# Substitutions in a minibinder against a Paenibacillus barstar domain protein

The target is a barstar (barnase inhibitor) domain-containing protein from Paenibacillus.

Target sequence: MPVHEFVIENRSDVENSSYLTYTRDSNGDLYREGLIVIEYTSIDDEFIEYINDSLNWISTWNPSTEQNGMGLNHIGVTLIDGSNLITFKGIIQSWADMLKYAPQKIILNRSYCILKSDLLKKLGKLVHLIERAEIETKCILHLGI

Starting binder sequence: GFHVTIRVAADGTKAVKILEQYARTRPELDAEVRVEPEGDKLRITLIVKDPSEALQEALVRHLRRLEERYN

In silico complex, binder last:
Amino acid sequence: MPVHEFVIENRSDVENSSYLTYTRDSNGDLYREGLIVIEYTSIDDEFIEYINDSLNWISTWNPSTEQNGMGLNHIGVTLIDGSNLITFKGIIQSWADMLKYAPQKIILNRSYCILKSDLLKKLGKLVHLIERAEIETKCILHLGI
Amino acid sequence: GFHVTIRVAADGTKAVKILEQYARTRPELDAEVRVEPEGDKLRITLIVKDPSEALQEALVRHLRRLEERYN
Repeated sequence: MPVHEFVIENRSDVENSSYLTYTRDSNGDLYREGLIVIEYTSIDDEFIEYINDSLNWISTWNPSTEQNGMGLNHIGVTLIDGSNLITFKGIIQSWADMLKYAPQKIILNRSYCILKSDLLKKLGKLVHLIERAEIETKCILHLGI
Repeated sequence: GFHVTIRVAADGTKAVKILEQYARTRPELDAEVRVEPEGDKLRITLIVKDPSEALQEALVRHLRRLEERYN
């Protein structure tokens, strides 16, 4: 299943990112260059697609094109910072709250099946990363599929 | 390998930058981006080594959205 990764980063590192590269191991685990362990969470593409209309309400930045935009670049990278982290956190937390009422196995539009507990754990970790970015005056960098 | 081709406006170098960044963030895919002029447009081909069926479908879907945005 393709996934989206969300990583806490300094905005200046992203903007000056000739050295900000990522690698993946054979298990798909994400590292910064030099096998530096990073804190991140992964969300399945099917779920990101399911909620995508609500994600389009977030003002975002594309580091590759140096353009402001709305929502996630599902191919490529997206940066979310400043007051836009508040919107992002609110949207993700709202989905997590709604999913508490879902059955144990969640089936999305295309017969994609995920355990509610696994999804809620990932969304909870994402909220935690967003909260840290807010407190530490950092950003969330989104790596598309 | 798996190939997806999109056509964008000739000044659509932003689509090229997006796909080149994608390839750098997914080195395990051994991806390649080819750019060729085609009249007043750019033909951009993303080549991916041996993607899963799920990734193939996602790439087609999202590259078509990228094409719509920059065409």

All structures and binding outcomes here are computed predictions, and none has been measured in an experiment.

## 1. A58P

Is the A58P variant predicted to bind more strongly than the starting design?

Prediction: No, the two are about equivalent. Ala58, in the binder's second helix, only grazes target Pro2, Asp45 and Ile145. Proline rests more fully against Pro2, with no evident benefit. The starting design remains the incumbent, meaning the best design so far, on which each new variant is built.

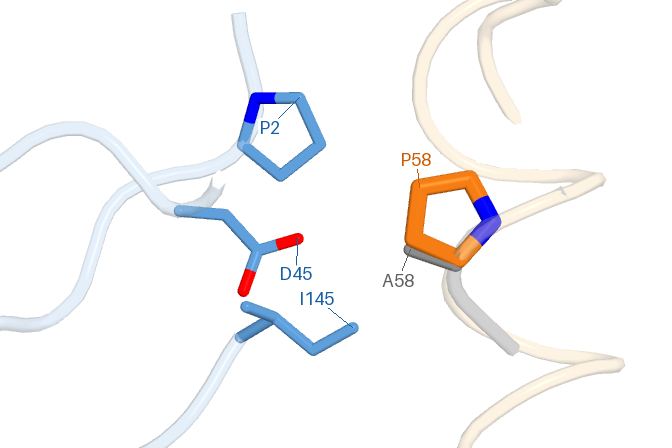
A58P is shown with the old side chain in gray, the new one in orange, and target Pro2, Asp45 and Ile145 in blue. Dashes in these pictures mark polar contacts in a single prediction; the text goes by what most predictions agree on, which may be fewer bonds.

## 2. A54T

True or false: A54T boosts the binder's predicted affinity.

Prediction: False; it stays level. Ala54, also in the second helix, lies against target Pro2. Threonine adds a branch and a hydroxyl group but makes only glancing contact with target Met1 and Pro2. Alanine stays.

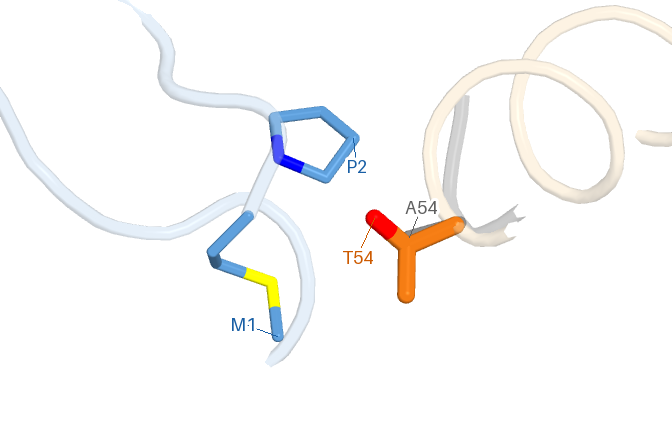
A54T is shown beside target Met1 and Pro2.

## 3. E57Q

How does the E57Q variant fare compared with the incumbent?

Prediction: It fares about equally. The substitution removes a negative charge from the second helix, but neither glutamate nor glutamine keeps in touch with the target, which probably explains the indifference. The incumbent is unchanged.

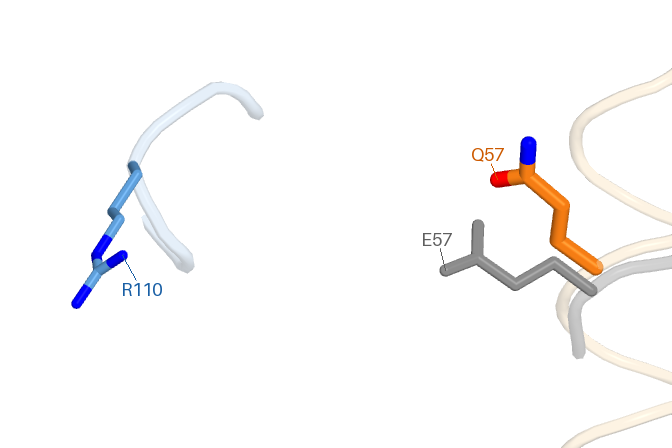
E57Q is shown with target Arg110.

## 4. R26S

Is the R26S variant expected to be a stronger binder than the incumbent?

Prediction: No, it is about equivalent. Arg26, in the loop after the binder's first helix, leans on target Ile145 and hydrogen-bonds to its backbone, but also sits near the like charge of target Arg24. Serine hardly reaches Ile145, while binder Pro27 gains contact with target Thr23. That gain and the relief from repulsion may offset the loss. Arginine is retained.

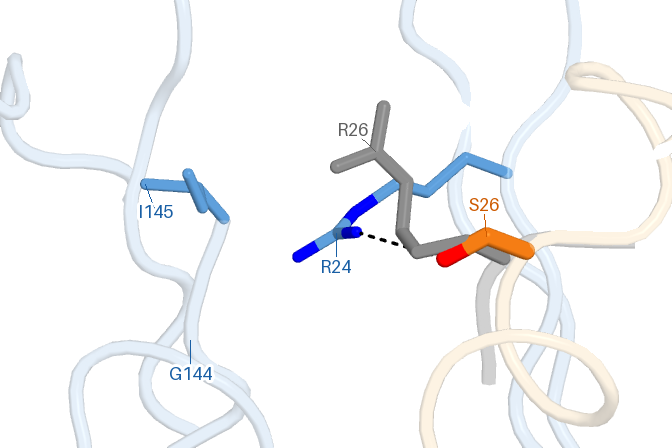
R26S is shown with target Arg24, Gly144 and Ile145.

## 5. R24G

True or false: R24G raises the modelled affinity.

Prediction: False; it stays level. The binder's own Arg24, in the first helix, only brushes target Tyr22, as does glycine. The backbone of binder Thr25 gains a hydrogen bond to target Arg24, while binder Arg26 loses its packing against target Ile145. These shifts may cancel, and the incumbent stands.

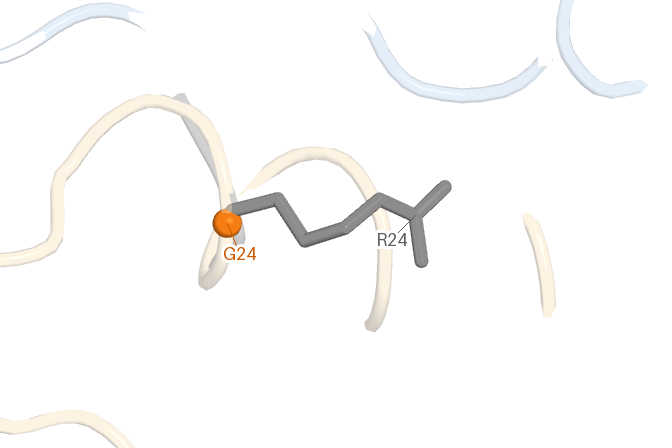
R24G is shown with no target residue close enough to draw.

## 6. A54F

How does the A54F variant compare with the incumbent?

Prediction: It does about as well. Phenylalanine reaches beyond alanine's contact with target Pro2 to cover Met1 too. Chain ends are often mobile, so covering this one may be worth little. The substitution is set aside.

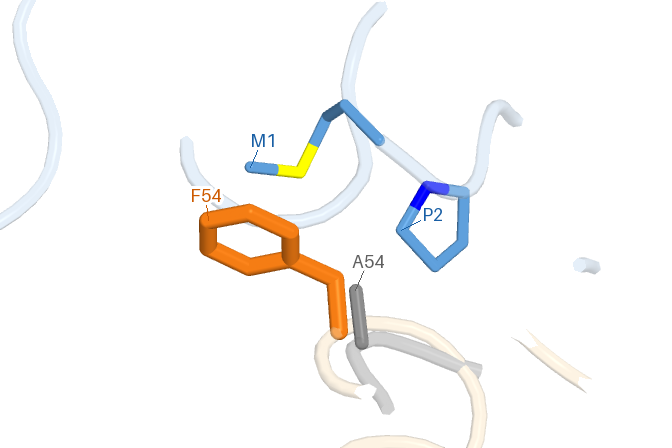
A54F is shown next to target Met1 and Pro2.

## 7. Y22W

Is the Y22W variant predicted to be a stronger binder than the incumbent?

Prediction: Yes, stronger. Binder Tyr22, in the first helix, sits against target Ile75 and Ile145 and hydrogen-bonds to the Ile145 backbone. Tryptophan preserves all of this and extends to target Gly76. Its larger ring system plausibly covers the nonpolar patch better while still offering a hydrogen-bond donor.

The neighbours adjust too. Binder Leu19 replaces Ile18 against target Ile75, the binder's Thr25 backbone bonds to target Arg24, and binder Pro27 meets target Thr23. Y22W is carried forward in the new incumbent.

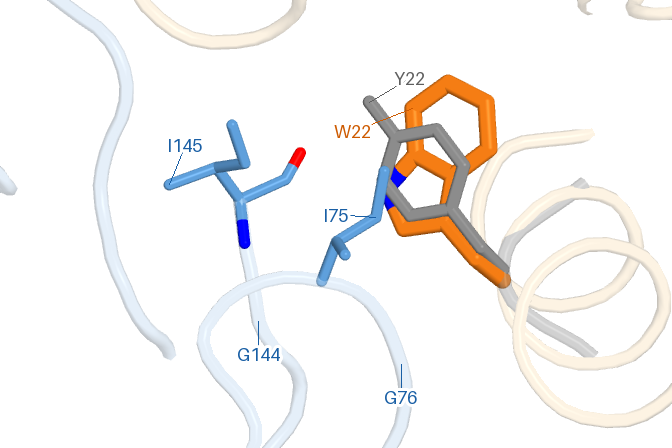
Y22W is shown with target Ile75, Gly76, Gly144 and Ile145.

## 8. K14G

True or false: K14G increases the computed affinity.

Prediction: False; it holds level. Lys14, in the first helix, lies along target Thr65 and Gln67 and hydrogen-bonds to the latter. Glycine keeps just a faint contact with Thr65, against which binder Lys17 now settles. Either that compensates or the original contacts matter little. Lys14 is kept.

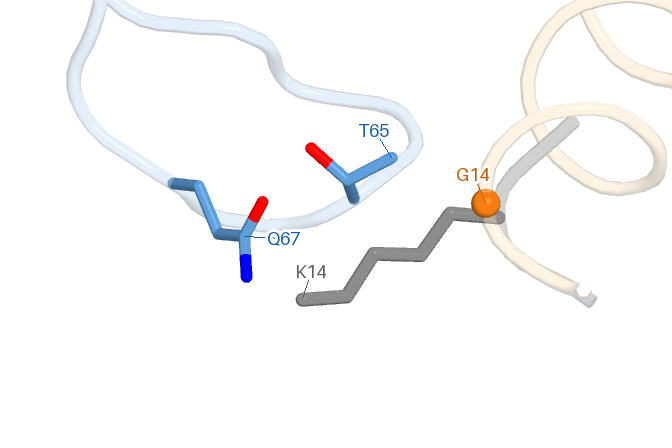
K14G is shown beside target Thr65 and Gln67.

## 9. A54K

How does the A54K variant fare relative to the incumbent?

Prediction: It fares about equally. Lysine's long side chain touches target Met1 as well as alanine's partner, Pro2. With threonine, phenylalanine and lysine all making little difference, binder position 54 appears tolerant of both size and polarity. It remains alanine.

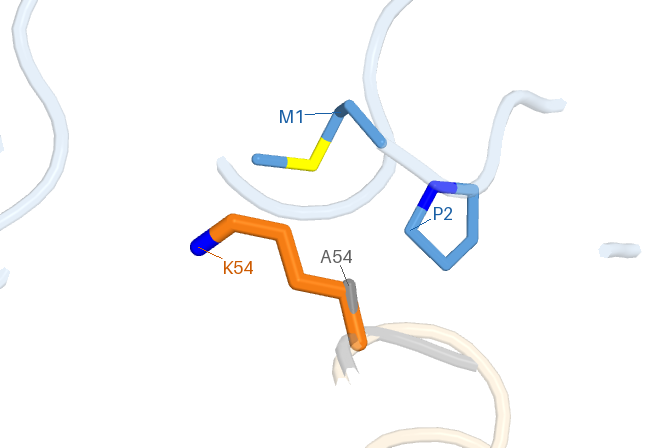
A54K is shown with target Met1 and Pro2.

## 10. K17L

Is the K17L variant expected to bind more tightly than the incumbent?

Prediction: No, about the same. Lys17, in the first helix, rests on target Ser64, whereas the shorter leucine only skims it. Loosening this contact has no clear cost, suggesting that it is peripheral. The incumbent stays.

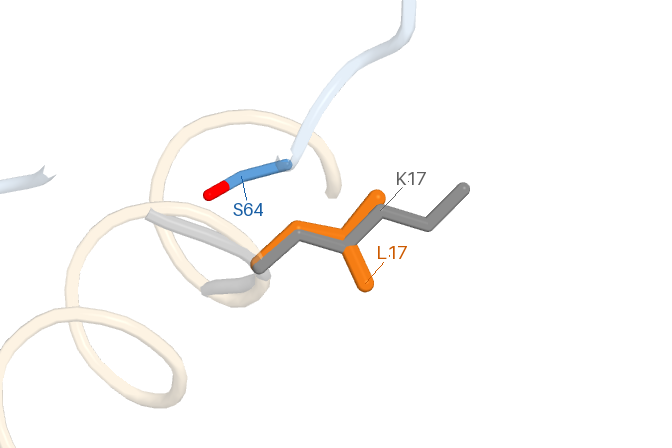
K17L is shown beside target Ser64.

## 11. A58W

True or false: A58W boosts the predicted affinity.

Prediction: False; it drops sharply. In the incumbent, binder Ala58 nestles against target Pro2. With tryptophan, the binder cannot be placed reliably on the target, so there are no new contacts to interpret. A reasonable inference is that the bulky ring does not fit where the second helix approaches the target. The variant is dropped.

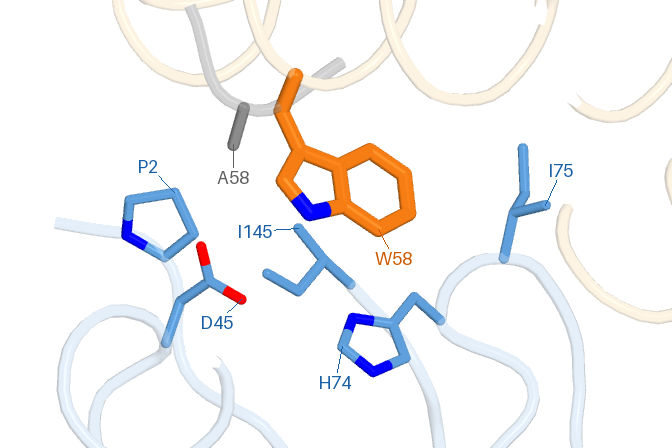
A58W is shown with target Pro2, Asp45, His74, Ile75 and Ile145.

## 12. R26Q

How does the R26Q variant measure up to the incumbent?

Prediction: It fares far worse. Glutamine keeps the loop's hydrogen bond to the backbone of target Ile145 and removes the repulsion with target Arg24. However, it loses arginine's packing against Arg24, and the bond from the binder's Thr25 backbone to that residue also disappears.

The contacts do not fully explain so large a drop. Serine is tolerated here in the design without Y22W, so arginine is not always required, and the surrounding residues may matter. Arg26 stays.

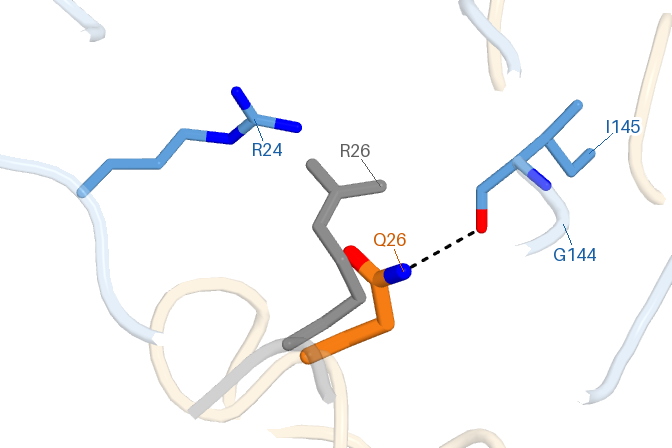
R26Q is shown with target Arg24, Gly144 and Ile145.

## 13. A58I

Is the A58I variant modelled as a stronger binder than the incumbent?

Prediction: No, much weaker. Isoleucine adds target Asp45 and Ile145 to alanine's contact with Pro2, but other contacts give way. Binder Leu19 leaves target Ile75, binder Ala54 leaves target Pro2, and binder His62 loses its hydrogen bond to target Asp45.

Compact proline is tolerated in the starting design, whereas isoleucine and tryptophan are costly in this one. The likely lesson is that position 58 has little room, and extra bulk displaces its neighbours. Alanine is retained.

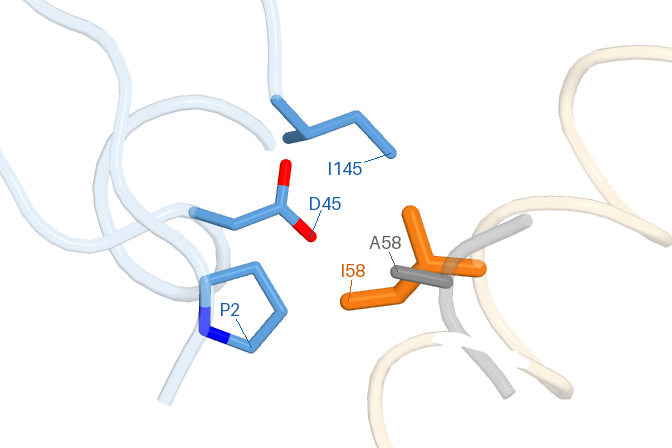
A58I is shown with target Pro2, Asp45 and Ile145.

## 14. H62K

True or false: H62K improves the expected affinity.

Prediction: False; it stays level. His62, in the second helix, hydrogen-bonds to target Asp45 and Glu49 and lies against His74, Ile75 and Ile145. Lysine keeps that packing, forms salt bridges with the same acids and hydrogen-bonds to His74. Binder Arg65 also bonds to target His74, and binder Ile18 replaces Leu19 against target Ile75.

The cost of stripping water from a charged group may offset the salt bridges. Histidine remains in the incumbent.

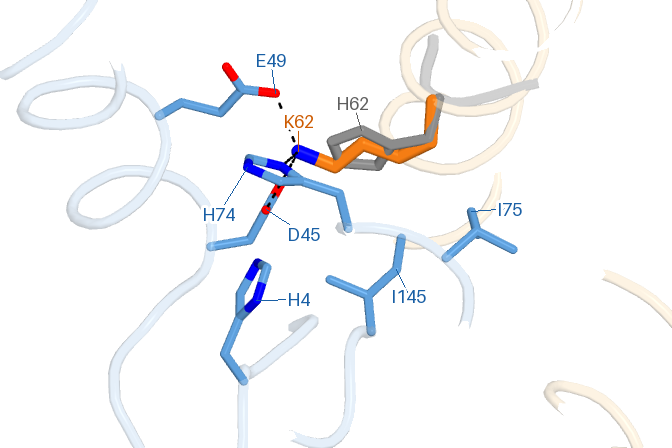
H62K is shown among target His4, Asp45, Glu49, His74, Ile75 and Ile145.

## 15. L55P

How does the L55P variant fare compared with the incumbent?

Prediction: It fares far worse. Both leucine and proline touch target Pro2 from the second helix. Elsewhere, though, binder Ala54 loses Pro2, binder Arg26 loses its hydrogen bond to the target's Ile145 backbone, and binder Ile18 takes over from Leu19 at target Ile75. Proline restricts the backbone and lacks an amide hydrogen, so it may alter how the helix sits. Leucine is kept.

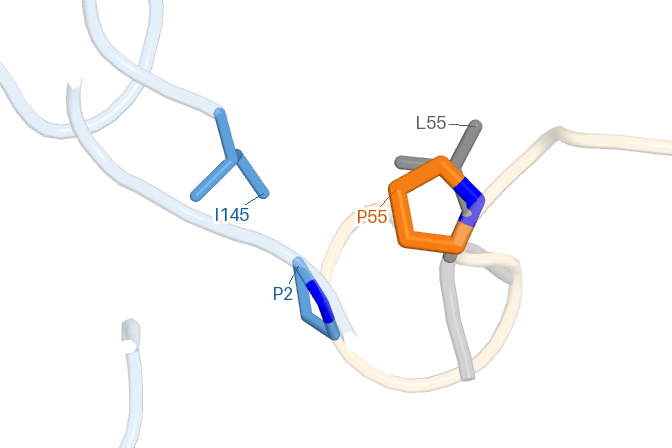
L55P is shown with target Pro2 and Ile145.

## 16. Q21Y

Is the Q21Y variant predicted to bind more strongly than the incumbent?

Prediction: No, it is about equivalent. Gln21, in the first helix, contacts target Ser64 and Val77. Tyrosine does likewise and adds a hydrogen bond to the backbone of target Leu20, while binder His62 gains packing against target Glu49.

In exchange, target Arg24 loses its hydrogen bond with binder Thr25 and its salt bridge with binder Glu28, and binder Leu19 leaves target Ile75. The trade appears even, and glutamine stays.

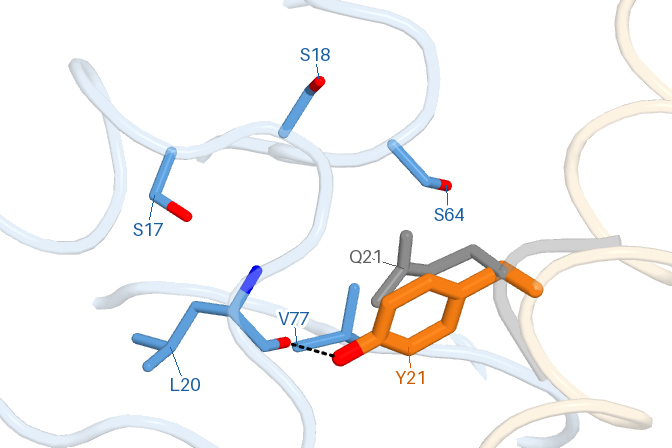
Q21Y is shown with target Ser17, Ser18, Leu20, Ser64 and Val77.

## 17. L29Y

True or false: L29Y raises the computed affinity.

Prediction: True, it goes up. Leu29, in the binder's loop, has no lasting contact with the target, whereas tyrosine reaches target Ile145. Binder Thr25 now meets target Leu143, and binder Arg26 gains a salt bridge with target Glu5 and a hydrogen bond to the target's Val3 backbone. Target Arg24 loses its bond to Thr25 and its packing with Arg26.

The benefit may come from the aromatic contact, from giving Arg26 an acidic partner, or from both. L29Y joins Y22W in the incumbent.

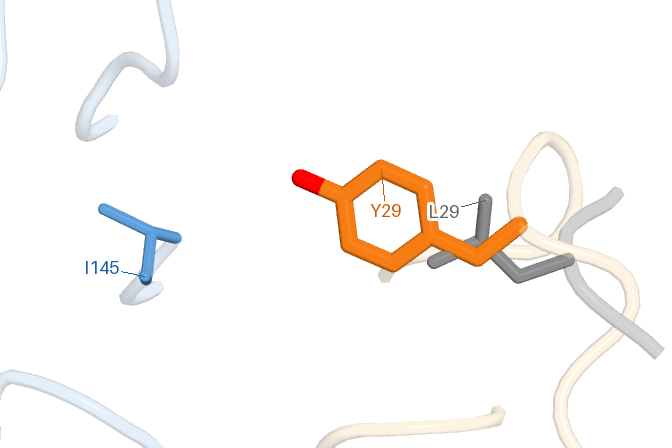
L29Y is shown beside target Ile145.

## 18. I18Q

How does the I18Q variant compare with the incumbent?

Prediction: It fares better. Ile18, in the first helix, rests on target Thr65. Glutamine instead hydrogen-bonds to target Asn62 and the Ile75 backbone, and fits against Asn73 and Gly76. Its amide probably suits this site because it satisfies polar groups that isoleucine cannot.

Binder Thr25 and Arg26 also regain their hydrogen bond and packing, respectively, with target Arg24, although binder His62 loses its hydrogen bond to target Glu49. I18Q is carried forward.

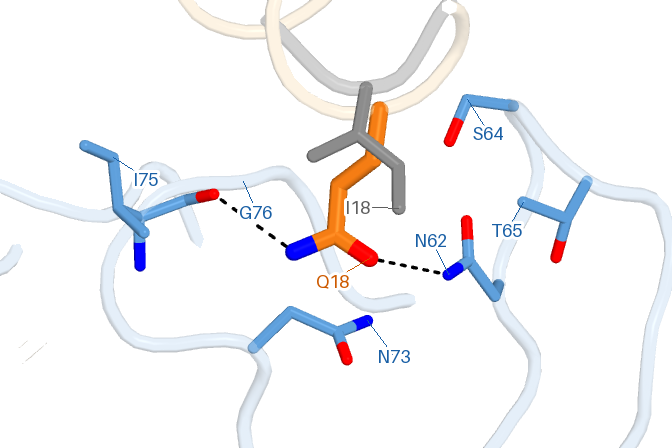
I18Q is shown with target Asn62, Ser64, Thr65, Asn73, Ile75 and Gly76.

## What this target wants from a binder

The best design of the series is I18Q/Y22W/L29Y. It ranks far above the start, and its interface is predicted with confidence.

Final binder sequence: GFHVTIRVAADGTKAVKQLEQWARTRPEYDAEVRVEPEGDKLRITLIVKDPSEALQEALVRHLRRLEERYN

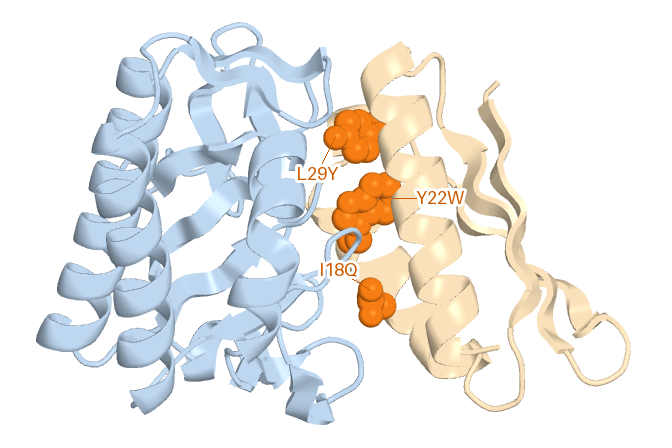
The whole final complex is shown with the target in pale blue, the binder in pale orange and the side chains that differ from the start as orange spheres.

The predictions favor a binder that covers target Ile75 and Ile145 while hydrogen-bonding to the polar groups around them. On the binder, that means tryptophan at position 22 and tyrosine at 29, supported by nonpolar Leu19 and Leu63, with glutamine at 18 reaching target Asn62 and the Ile75 backbone.

Around this centre, the favored design matches the target's charges. Binder Arg61, His62 and Arg65 face target Asp45 and Glu49, and lysine serves about as well at 62. In the loop, binder Arg26 pairs with target Glu5, and binder Glu28 with target Arg24. The roles of binder positions 19, 28, 61, 63 and 65 rest on modelled contacts alone, since no variant changes them.

Binder positions 14, 17, 21, 24, 54 and 57 tolerate the substitutions tried, without gain. The predictions favor keeping position 58 compact, avoiding proline at 55, and avoiding glutamine at 26, at least alongside Trp22. Throughout, a new contact is best judged together with whatever it displaces elsewhere in the interface.